# Fitting a nanobody to the CUB domain of enteropeptidase

How does a binder cover a surface where oily and charged side chains lie side by side? Burying hydrocarbon is generally favorable, but burying a charge strips away its water, a cost that a polar partner must repay. Our site, on the CUB domain of human enteropeptidase, poses this problem with strands that mix hydrophobic and charged residues, an acidic loop and a glycine-rich end of the chain.

Target sequence: CGGPFELWEPNTTFSSTNFPNSYPNLAFCVWILNAQKGKNIQLHFQEFDLENINDVVEIRDGEEADSLLLAVYTGPGPVKDVFSTTNRMTVLLITNDVLARGGFKANFTTG

Starting nanobody: DVQLVESGGGLVQPGGSLRLSCAASGRPLSTYITGWFRQAPGKEREFIGAIYYNGIPTYYAVSEKGRFTISRDNSKNTLYLQMNSLRPEDTAVYYCAASRSFRYLYRPEGYDYWGQGTLVTVSS

Predicted starting complex, target first:
């Protein structure tokens, strides 16, 4: 996927690889969302369309491998916004070896 | 903290194969993102690939297209690098490394724990 991608500016839009075309199979893509110290992150999915169960988006509260798992989304959208309790949030796209769909398009704000 | 020790380096002829091991102690590797780098003489450390969670797909640098395979055995707390079809330009000191963070994983700055390195020389 060319990542991990680091996003620092609020209201930045990002998307799965090849969006709106199919995301790659056997992918492990990472986006790190960053806010100023003392601020939280609100993640919003504008578009969401994943292969049910086998392809997921994980959202974690922080940038570390053991950060708290906030949500795991799969299947067609829409999906709910996700809120961090820290100034870091990690979005992971994890796909299997078959069937891909259009993926996702998202943005985040900080507060 | 985790401590990392590489082994398995040595002299190998072009076209040969070598498997490097990285034995970890202190903490389970399954709690880290772990990977391999190499440093040729006069060059900066180069990312080879990493394993995220246990069972998470390995990412390889483009220059290693299909020749190198990274694996991890959690029961032995050991990371492996299988290198095939070796070439003289693969001559380098090979390092294993571990990180708790998703940040900068393709760069040495993203890793907090390093082994001492093991030398691989590919020469006829």
């Amino acid at each position: 996927c060319g990542g991990p991608f680091e996003l620092w500016e609020p209201n930045t839009t990002f998307s799965s690889t090849n969006f709106p075309n199919s995301y790659p199979n056997l992918a492990f893509c990472v986006w790190i969302l960053n806010a100023q110290k003392g601020k939280n992150i609100q993640l919003h999915f504008q578009e969401f369309d994943l292969e049910n169960i086998n392809d997921v988006v994980e959202i974690r509260d922080g940038e570390e491998a053991d950060s708290l798992l906030l949500a795991v989304y799969t299947g067609p959208g829409p999906v709910k916004d996700v809120f961090s309790t820290t100034n870091r949030m990690t979005v992971l796209l994890i796909t299997n070896d078959v069937l891909a769909r259009g993926g996702f398009k998202a943005n985040f704000t900080t507060g | 903290d985790v401590q990392l020790v590489e082994s398995g380096g040595g002299l190998v002829q072009p076209g040969g194969s070598l498997r490097l091991s990285c034995a970890a102690s202190g903490r389970p590797l399954s709690t880290y993102i772990t990977g391999w780098f190499r440093q040729a003489p006069g060059k900066e450390r180069e990312f080879i690939g990493a394993i995220y969670y246990n069972g998470i797909p390995t990412y390889y640098a483009v220059s290693e297209k299909g020749r190198f395979t990274i694996s991890r055995d959690n029961s032995k707390n050991t990371l492996y690098l299988q290198m095939n079809s070796l070439r003289p330009e693969d001559t380098a000191v090979y390092y294993c490394a571990a990180s708790r963070s998703f940040r900068y994983l393709y760069r040495p700055e993203g890793y907090d724990y390093w082994g001492q390195g093991t030398l691989v020389t590919v020469s006829s």

All structures and binding outcomes here come from computation, and none has been measured. Residues are numbered sequentially along each chain, without an antibody numbering scheme, and CDR1, CDR2 and CDR3 are the nanobody's binding loops. Each design is made from the best design so far and compared with it.

## 1. Thr31Arg, Pro57Gly and Leu105Trp

Substituting Thr31Arg, Pro57Gly and Leu105Trp, one in each binding loop, is predicted to strengthen binding.

The binder's Thr31 has no stable partner, whereas Arg31 forms a salt bridge with Asp66 in the target's acidic loop. Leu105 rests against target Pro4, while the broader Trp105 reaches target Gly2, Phe28 and Val30. Gly57, like the proline before it, only grazes the surface. Elsewhere, binder Tyr52 gains hydrogen bonds to target Glu58 and Arg60, though some packing by other residues is lost. Any of these changes could matter, so the credit goes to the set, and all three substitutions are carried forward.

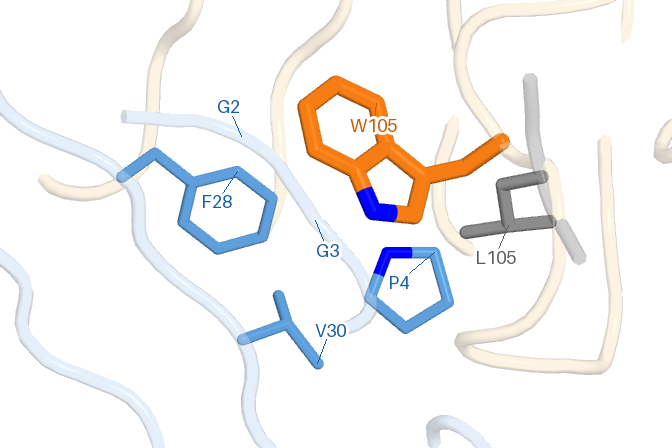
Leu105Trp, with the old side chain in gray, the new one in orange and target Gly2, Gly3, Pro4, Phe28 and Val30 in blue. Throughout, dashed lines are the polar contacts of just the one model drawn; the discussion ignores those that don't recur across predictions.

## 2. Ile33Leu, Tyr52Val and Phe102Trp

Judged against the best design so far, the variant with Ile33Leu, Tyr52Val and Phe102Trp has a far looser predicted hold on the target.

No reliable bound structure emerges, so we can reason only from the old contacts. In the binder, Ile33 is peripheral, but Tyr52 lies against target Phe28, Leu92 and Ile94, and Phe102 sits between the acidic loop and target Val30, Thr90 and Leu92. Valine may leave a gap, or tryptophan may overfill its space. None of these substitutions is kept.

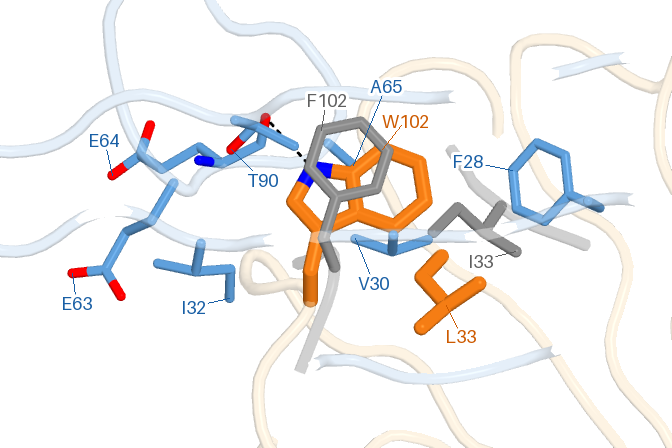
Phe102Trp and Ile33Leu, shown with target residues including Phe28, Val30, Ala65 and Thr90.

## 3. Tyr32Phe and Ser99Ala

With Tyr32Phe in CDR1 and Ser99Ala in CDR3, predicted binding rises.

Each substitution removes a hydroxyl, and both positions merely brush target Ala65 before and after, so their own contacts do not explain the gain. The effect may be indirect, through the way the loops settle: binder Arg27 gains a salt bridge to target Asp66, and binder Tyr53 meets target Ile94. Both substitutions are carried forward.

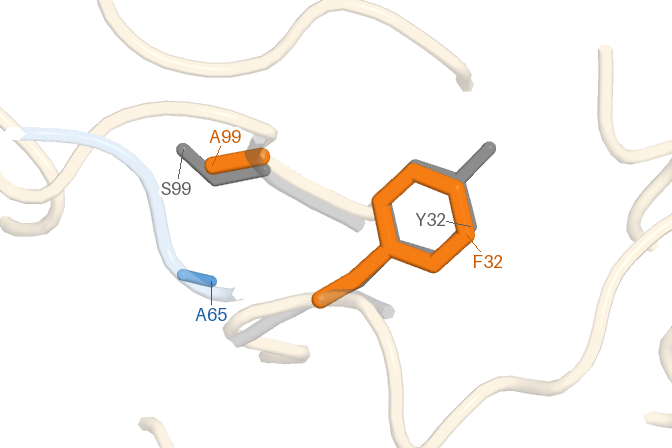
Tyr32Phe and Ser99Ala, shown with target Ala65.

## 4. Gly57Trp and Ala99Trp

Placing Gly57Trp in CDR2 and Ala99Trp in CDR3 is predicted to weaken binding greatly.

Trp57 leans on target Phe28, which glycine hardly reaches, while Trp99 still only skims target Ala65. Meanwhile, binder Tyr52 loses its hydrogen bond to target Arg60 and its contact with Ala65, although neighboring Tyr53 picks up a bond to that arginine. The large rings plausibly displace other parts of the binder, but this design cannot separate their effects. Both small residues stay.

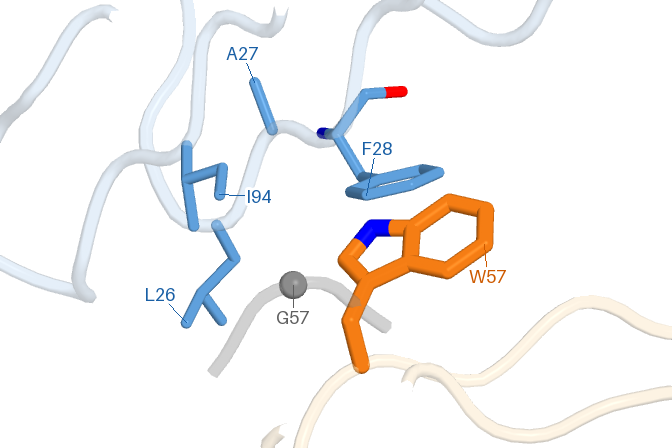
Gly57Trp, shown with target Leu26, Ala27, Phe28 and Ile94.

## 5. Tyr104Gly

Compared with the best design so far, the Tyr104Gly variant's modelled hold is neither appreciably firmer nor looser.

This CDR3 tyrosine makes only glancing contact with target Pro4 and Glu6, and glycine makes no lasting contact at all. Since a whole ring can go with little effect, it probably contributes little, despite its place in a binding loop. With no gain, Tyr104 remains.

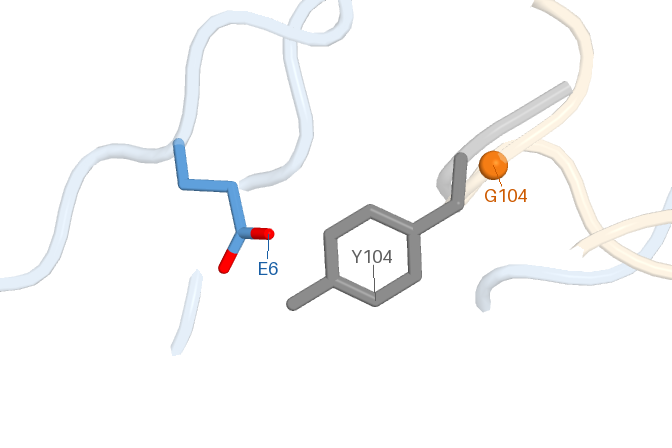
Tyr104Gly, shown with target Glu6.

## 6. Arg31Asp, Phe102Leu and Trp105Phe

With Arg31Asp, Phe102Leu and Trp105Phe in place, computed binding falls.

Asp31 gives up the salt bridge to target Asp66. Leu102 keeps the backbone hydrogen bond to target Glu63, which needs no particular side chain, but no longer reaches target Val30. Phe105 touches that valine while letting go of target Gly2 and Gly3. Lost charge pairing and smaller hydrophobic side chains are both possible causes, and the set is dropped.

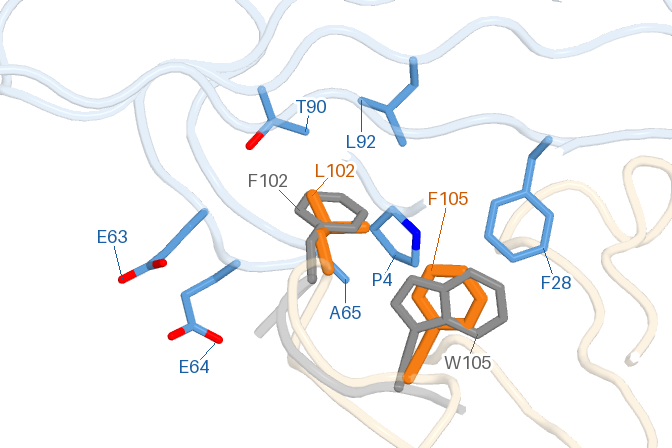
Phe102Leu and Trp105Phe, shown with target residues including Pro4, Phe28, Glu63 and Leu92.

## 7. Tyr106Leu

The CDR3 substitution Tyr106Leu is predicted to strengthen binding slightly.

Tyrosine lies against target Gly3 and Pro4, whereas leucine only grazes Gly3. Binder Ile33 gains contact with target Ala65, and binder Phe102 and Arg103 lose some packing against target Glu63. These contacts offer no clear reason for the small gain, though they suggest that a ring is unnecessary here. Leu106 is carried forward.

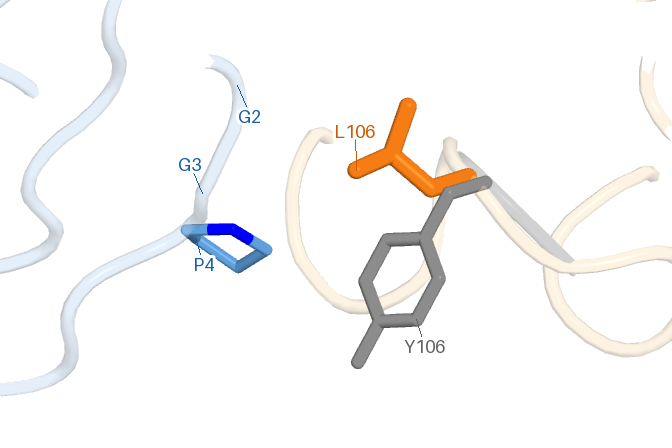
Tyr106Leu, shown with target Gly2, Gly3 and Pro4.

## 8. Arg31Glu

Set beside the best design so far, the Arg31Glu variant is expected to hold the target about equally well.

Arginine rests against target Asp66, and glutamate puts a negative charge near that same acid. We might expect repulsion to be costly, but water may screen the charges, or the flexible side chain may turn aside. The charge at this CDR1 position seems to matter little in this setting. Arg31 is retained.

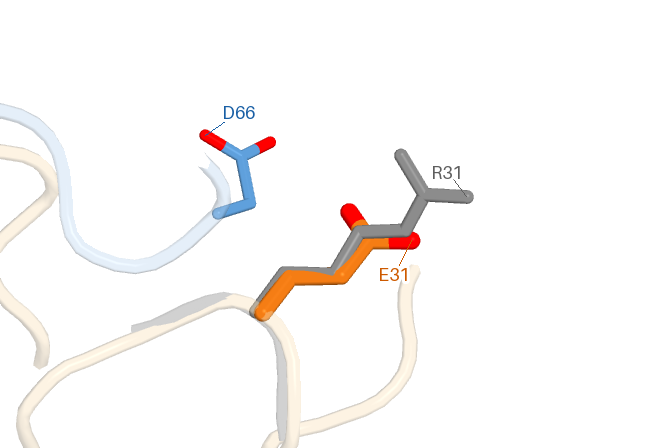
Arg31Glu, shown with target Asp66.

## 9. Gly57Trp

With Gly57Trp alone, predicted binding falls sharply.

Where glycine scarcely meets the target, tryptophan lies along target Ile94, Thr95 and Asn96. Its CDR2 neighbors lose ground, however: binder Ile56 leaves target Ile94, and binder Tyr59 leaves target Gly2. This substitution is therefore harmful even without the Ala99Trp of design 4. The loop may need glycine's small size, or the backbone angles that it allows, and Gly57 stays.

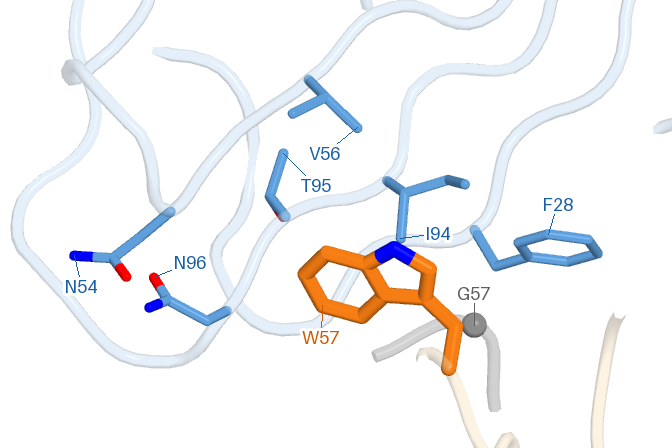
Gly57Trp, shown with target residues including Phe28, Ile94, Thr95 and Asn96.

## 10. Phe102Leu

On its own, the CDR3 substitution Phe102Leu is predicted to weaken binding greatly.

Phenylalanine spans from the acidic loop to Val30, Thr90 and Leu92 on the target's strands. Leucine keeps the loop contacts and Thr90 but loses Val30 and Leu92, and binder Tyr52 loses its hydrogen bonds to target Glu58 and Arg60. Being hydrophobic is apparently not enough, and the space probably suits a longer, flat ring better than a branched chain. Phe102 is kept.

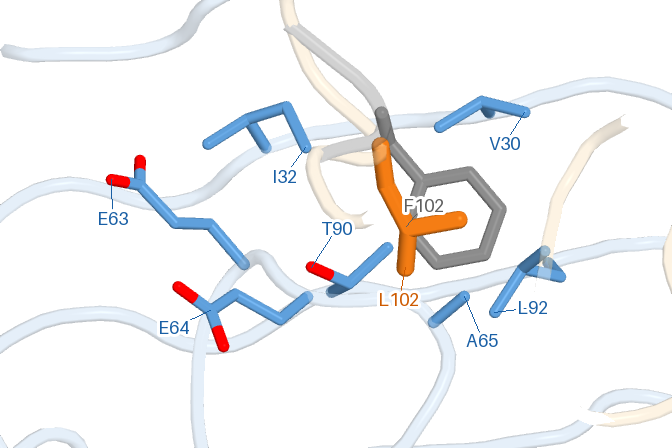
Phe102Leu, shown with target residues including Val30, Glu63, Thr90 and Leu92.

## 11. Tyr59Ser and Arg103Asp

Against the best design so far, the variant with Tyr59Ser and Arg103Asp has a much looser computed hold.

It cannot be placed on the target with confidence, so its new contacts are unknown. Beforehand, binder Tyr59 covers target Cys1, Gly2 and Phe28. Binder Arg103 forms salt bridges with target Glu6 and Glu63 and a hydrogen bond with Asn34, despite the target's nearby Arg88. Aspartate would face those acids with a like charge, and serine would remove an aromatic surface. Either could account for the loss, and neither is kept.

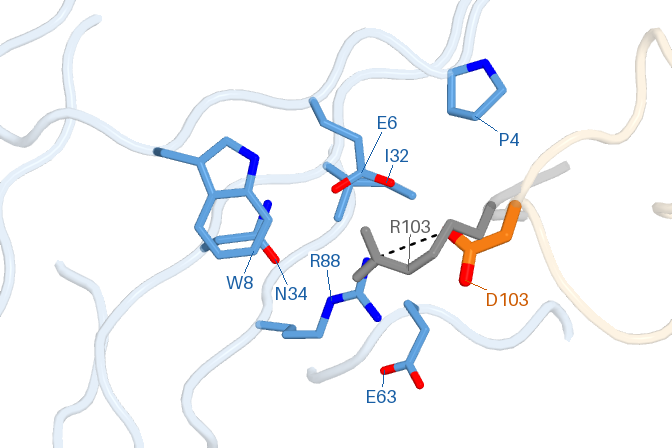
Arg103Asp, shown with target residues including Glu6, Asn34, Glu63 and Arg88.

## 12. Arg31Glu and Phe102Leu

With Arg31Glu and Phe102Leu together, modelled binding falls steeply.

Glu31 leaves target Asp66 and only brushes Ala65. Leu102 retains target Leu92 this time but again misses Val30, as in every leucine variant at this position. Designs 8 and 10 test these substitutions separately on the same parent and point to Phe102Leu as the main cause. The pair is set aside.

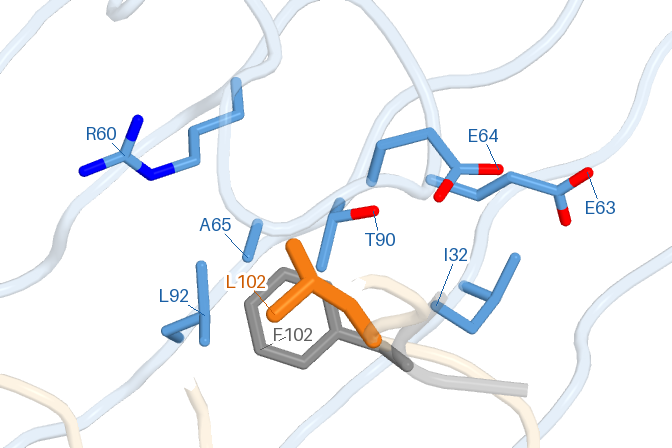
Phe102Leu, shown with target residues including Arg60, Glu63, Ala65 and Leu92.

## 13. Tyr52Phe

The CDR2 substitution Tyr52Phe is predicted to strengthen binding.

Removing the hydroxyl ends this residue's hydrogen bonds to target Glu58 and Arg60. The ring stays against target Phe28, Ala65 and Leu92, leaves Ile94 and now lies against Arg60. A hydrogen bond helps only if it repays the loss of bonds to water, and this hydroxyl may not do so. The ring seems to be the useful part, which is consistent with design 2, where valine removes it. Phe52 is carried forward.

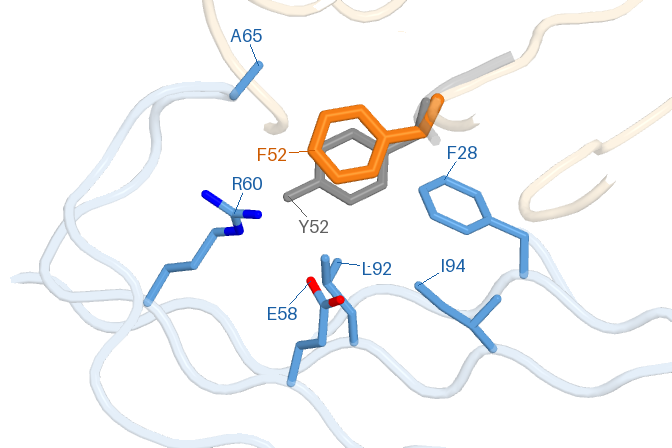
Tyr52Phe, shown with target Phe28, Glu58, Arg60, Ala65, Leu92 and Ile94.

## 14. Arg31Glu and Arg100Tyr

Relative to the best design so far, the variant with Arg31Glu and Arg100Tyr has a far looser predicted hold.

Glu31 forfeits the salt bridge to target Asp66. Tyr100 preserves the backbone hydrogen bond to target Ala65 and adds contacts with Glu64 and Asp66, yet binder Phe52 pulls away from target Arg60, Ala65 and Leu92. Arg31Glu is tolerated in design 8, which casts suspicion on Arg100Tyr, or on removing both positive charges beside an acidic loop. Arg100Tyr is never tested alone, so the cause remains open. Neither substitution is adopted.

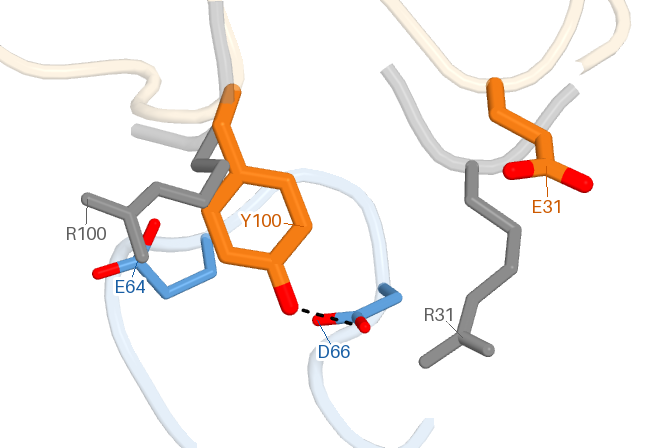
Arg100Tyr and Arg31Glu, shown with target Glu64 and Asp66.

## What this target wants from a binder

Design 13 ranks best overall, with a confidently modelled interface and far better predicted binding than the start. It carries Thr31Arg, Tyr32Phe, Tyr52Phe, Pro57Gly, Ser99Ala, Leu105Trp and Tyr106Leu.

Final sequence: DVQLVESGGGLVQPGGSLRLSCAASGRPLSRFITGWFRQAPGKEREFIGAIFYNGIGTYYAVSEKGRFTISRDNSKNTLYLQMNSLRPEDTAVYYCAAARSFRYWLRPEGYDYWGQGTLVTVSS

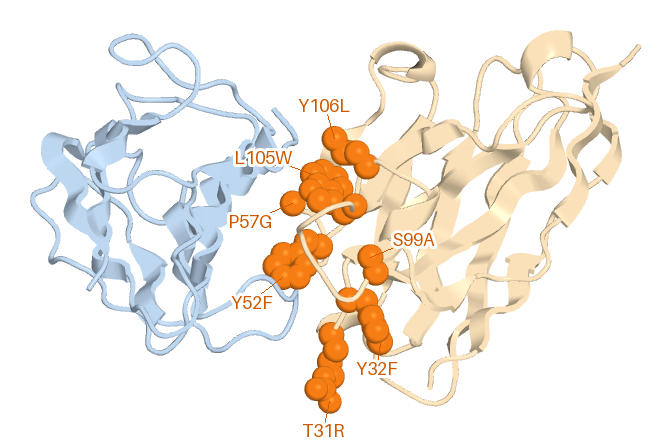
The final complex, with the target in pale blue, the binder in pale orange and side chains that differ from the start as orange spheres.

The predictions favor aromatic rings over the target's hydrophobic strands. The clearest cases are binder Phe102, reaching from the acidic loop to target Val30, and binder Phe52, covering target Phe28 and Leu92 without a hydroxyl. Binder Trp105 and Tyr59 cover the glycine-rich end, though neither is tested alone.

Around these rings, the favored design supplies polar partners. Binder Arg103 pairs with target Glu6 and Glu63, binder Tyr53 bonds to target Glu58 and Arg60, and the CDR3 backbone at positions 100 and 102 bonds to the acidic loop. Binder Arg31 pairs with target Asp66 but appears dispensable when changed alone, as do the rings at binder positions 104 and 106.

The predictions argue against replacing the binder's Gly57 with a bulky ring, against shrinking Phe102 to leucine and, less certainly, against removing the arginines at 100 and 103. They also favor judging a substitution by the whole interface, since a side chain can gain contacts while its neighbors lose theirs.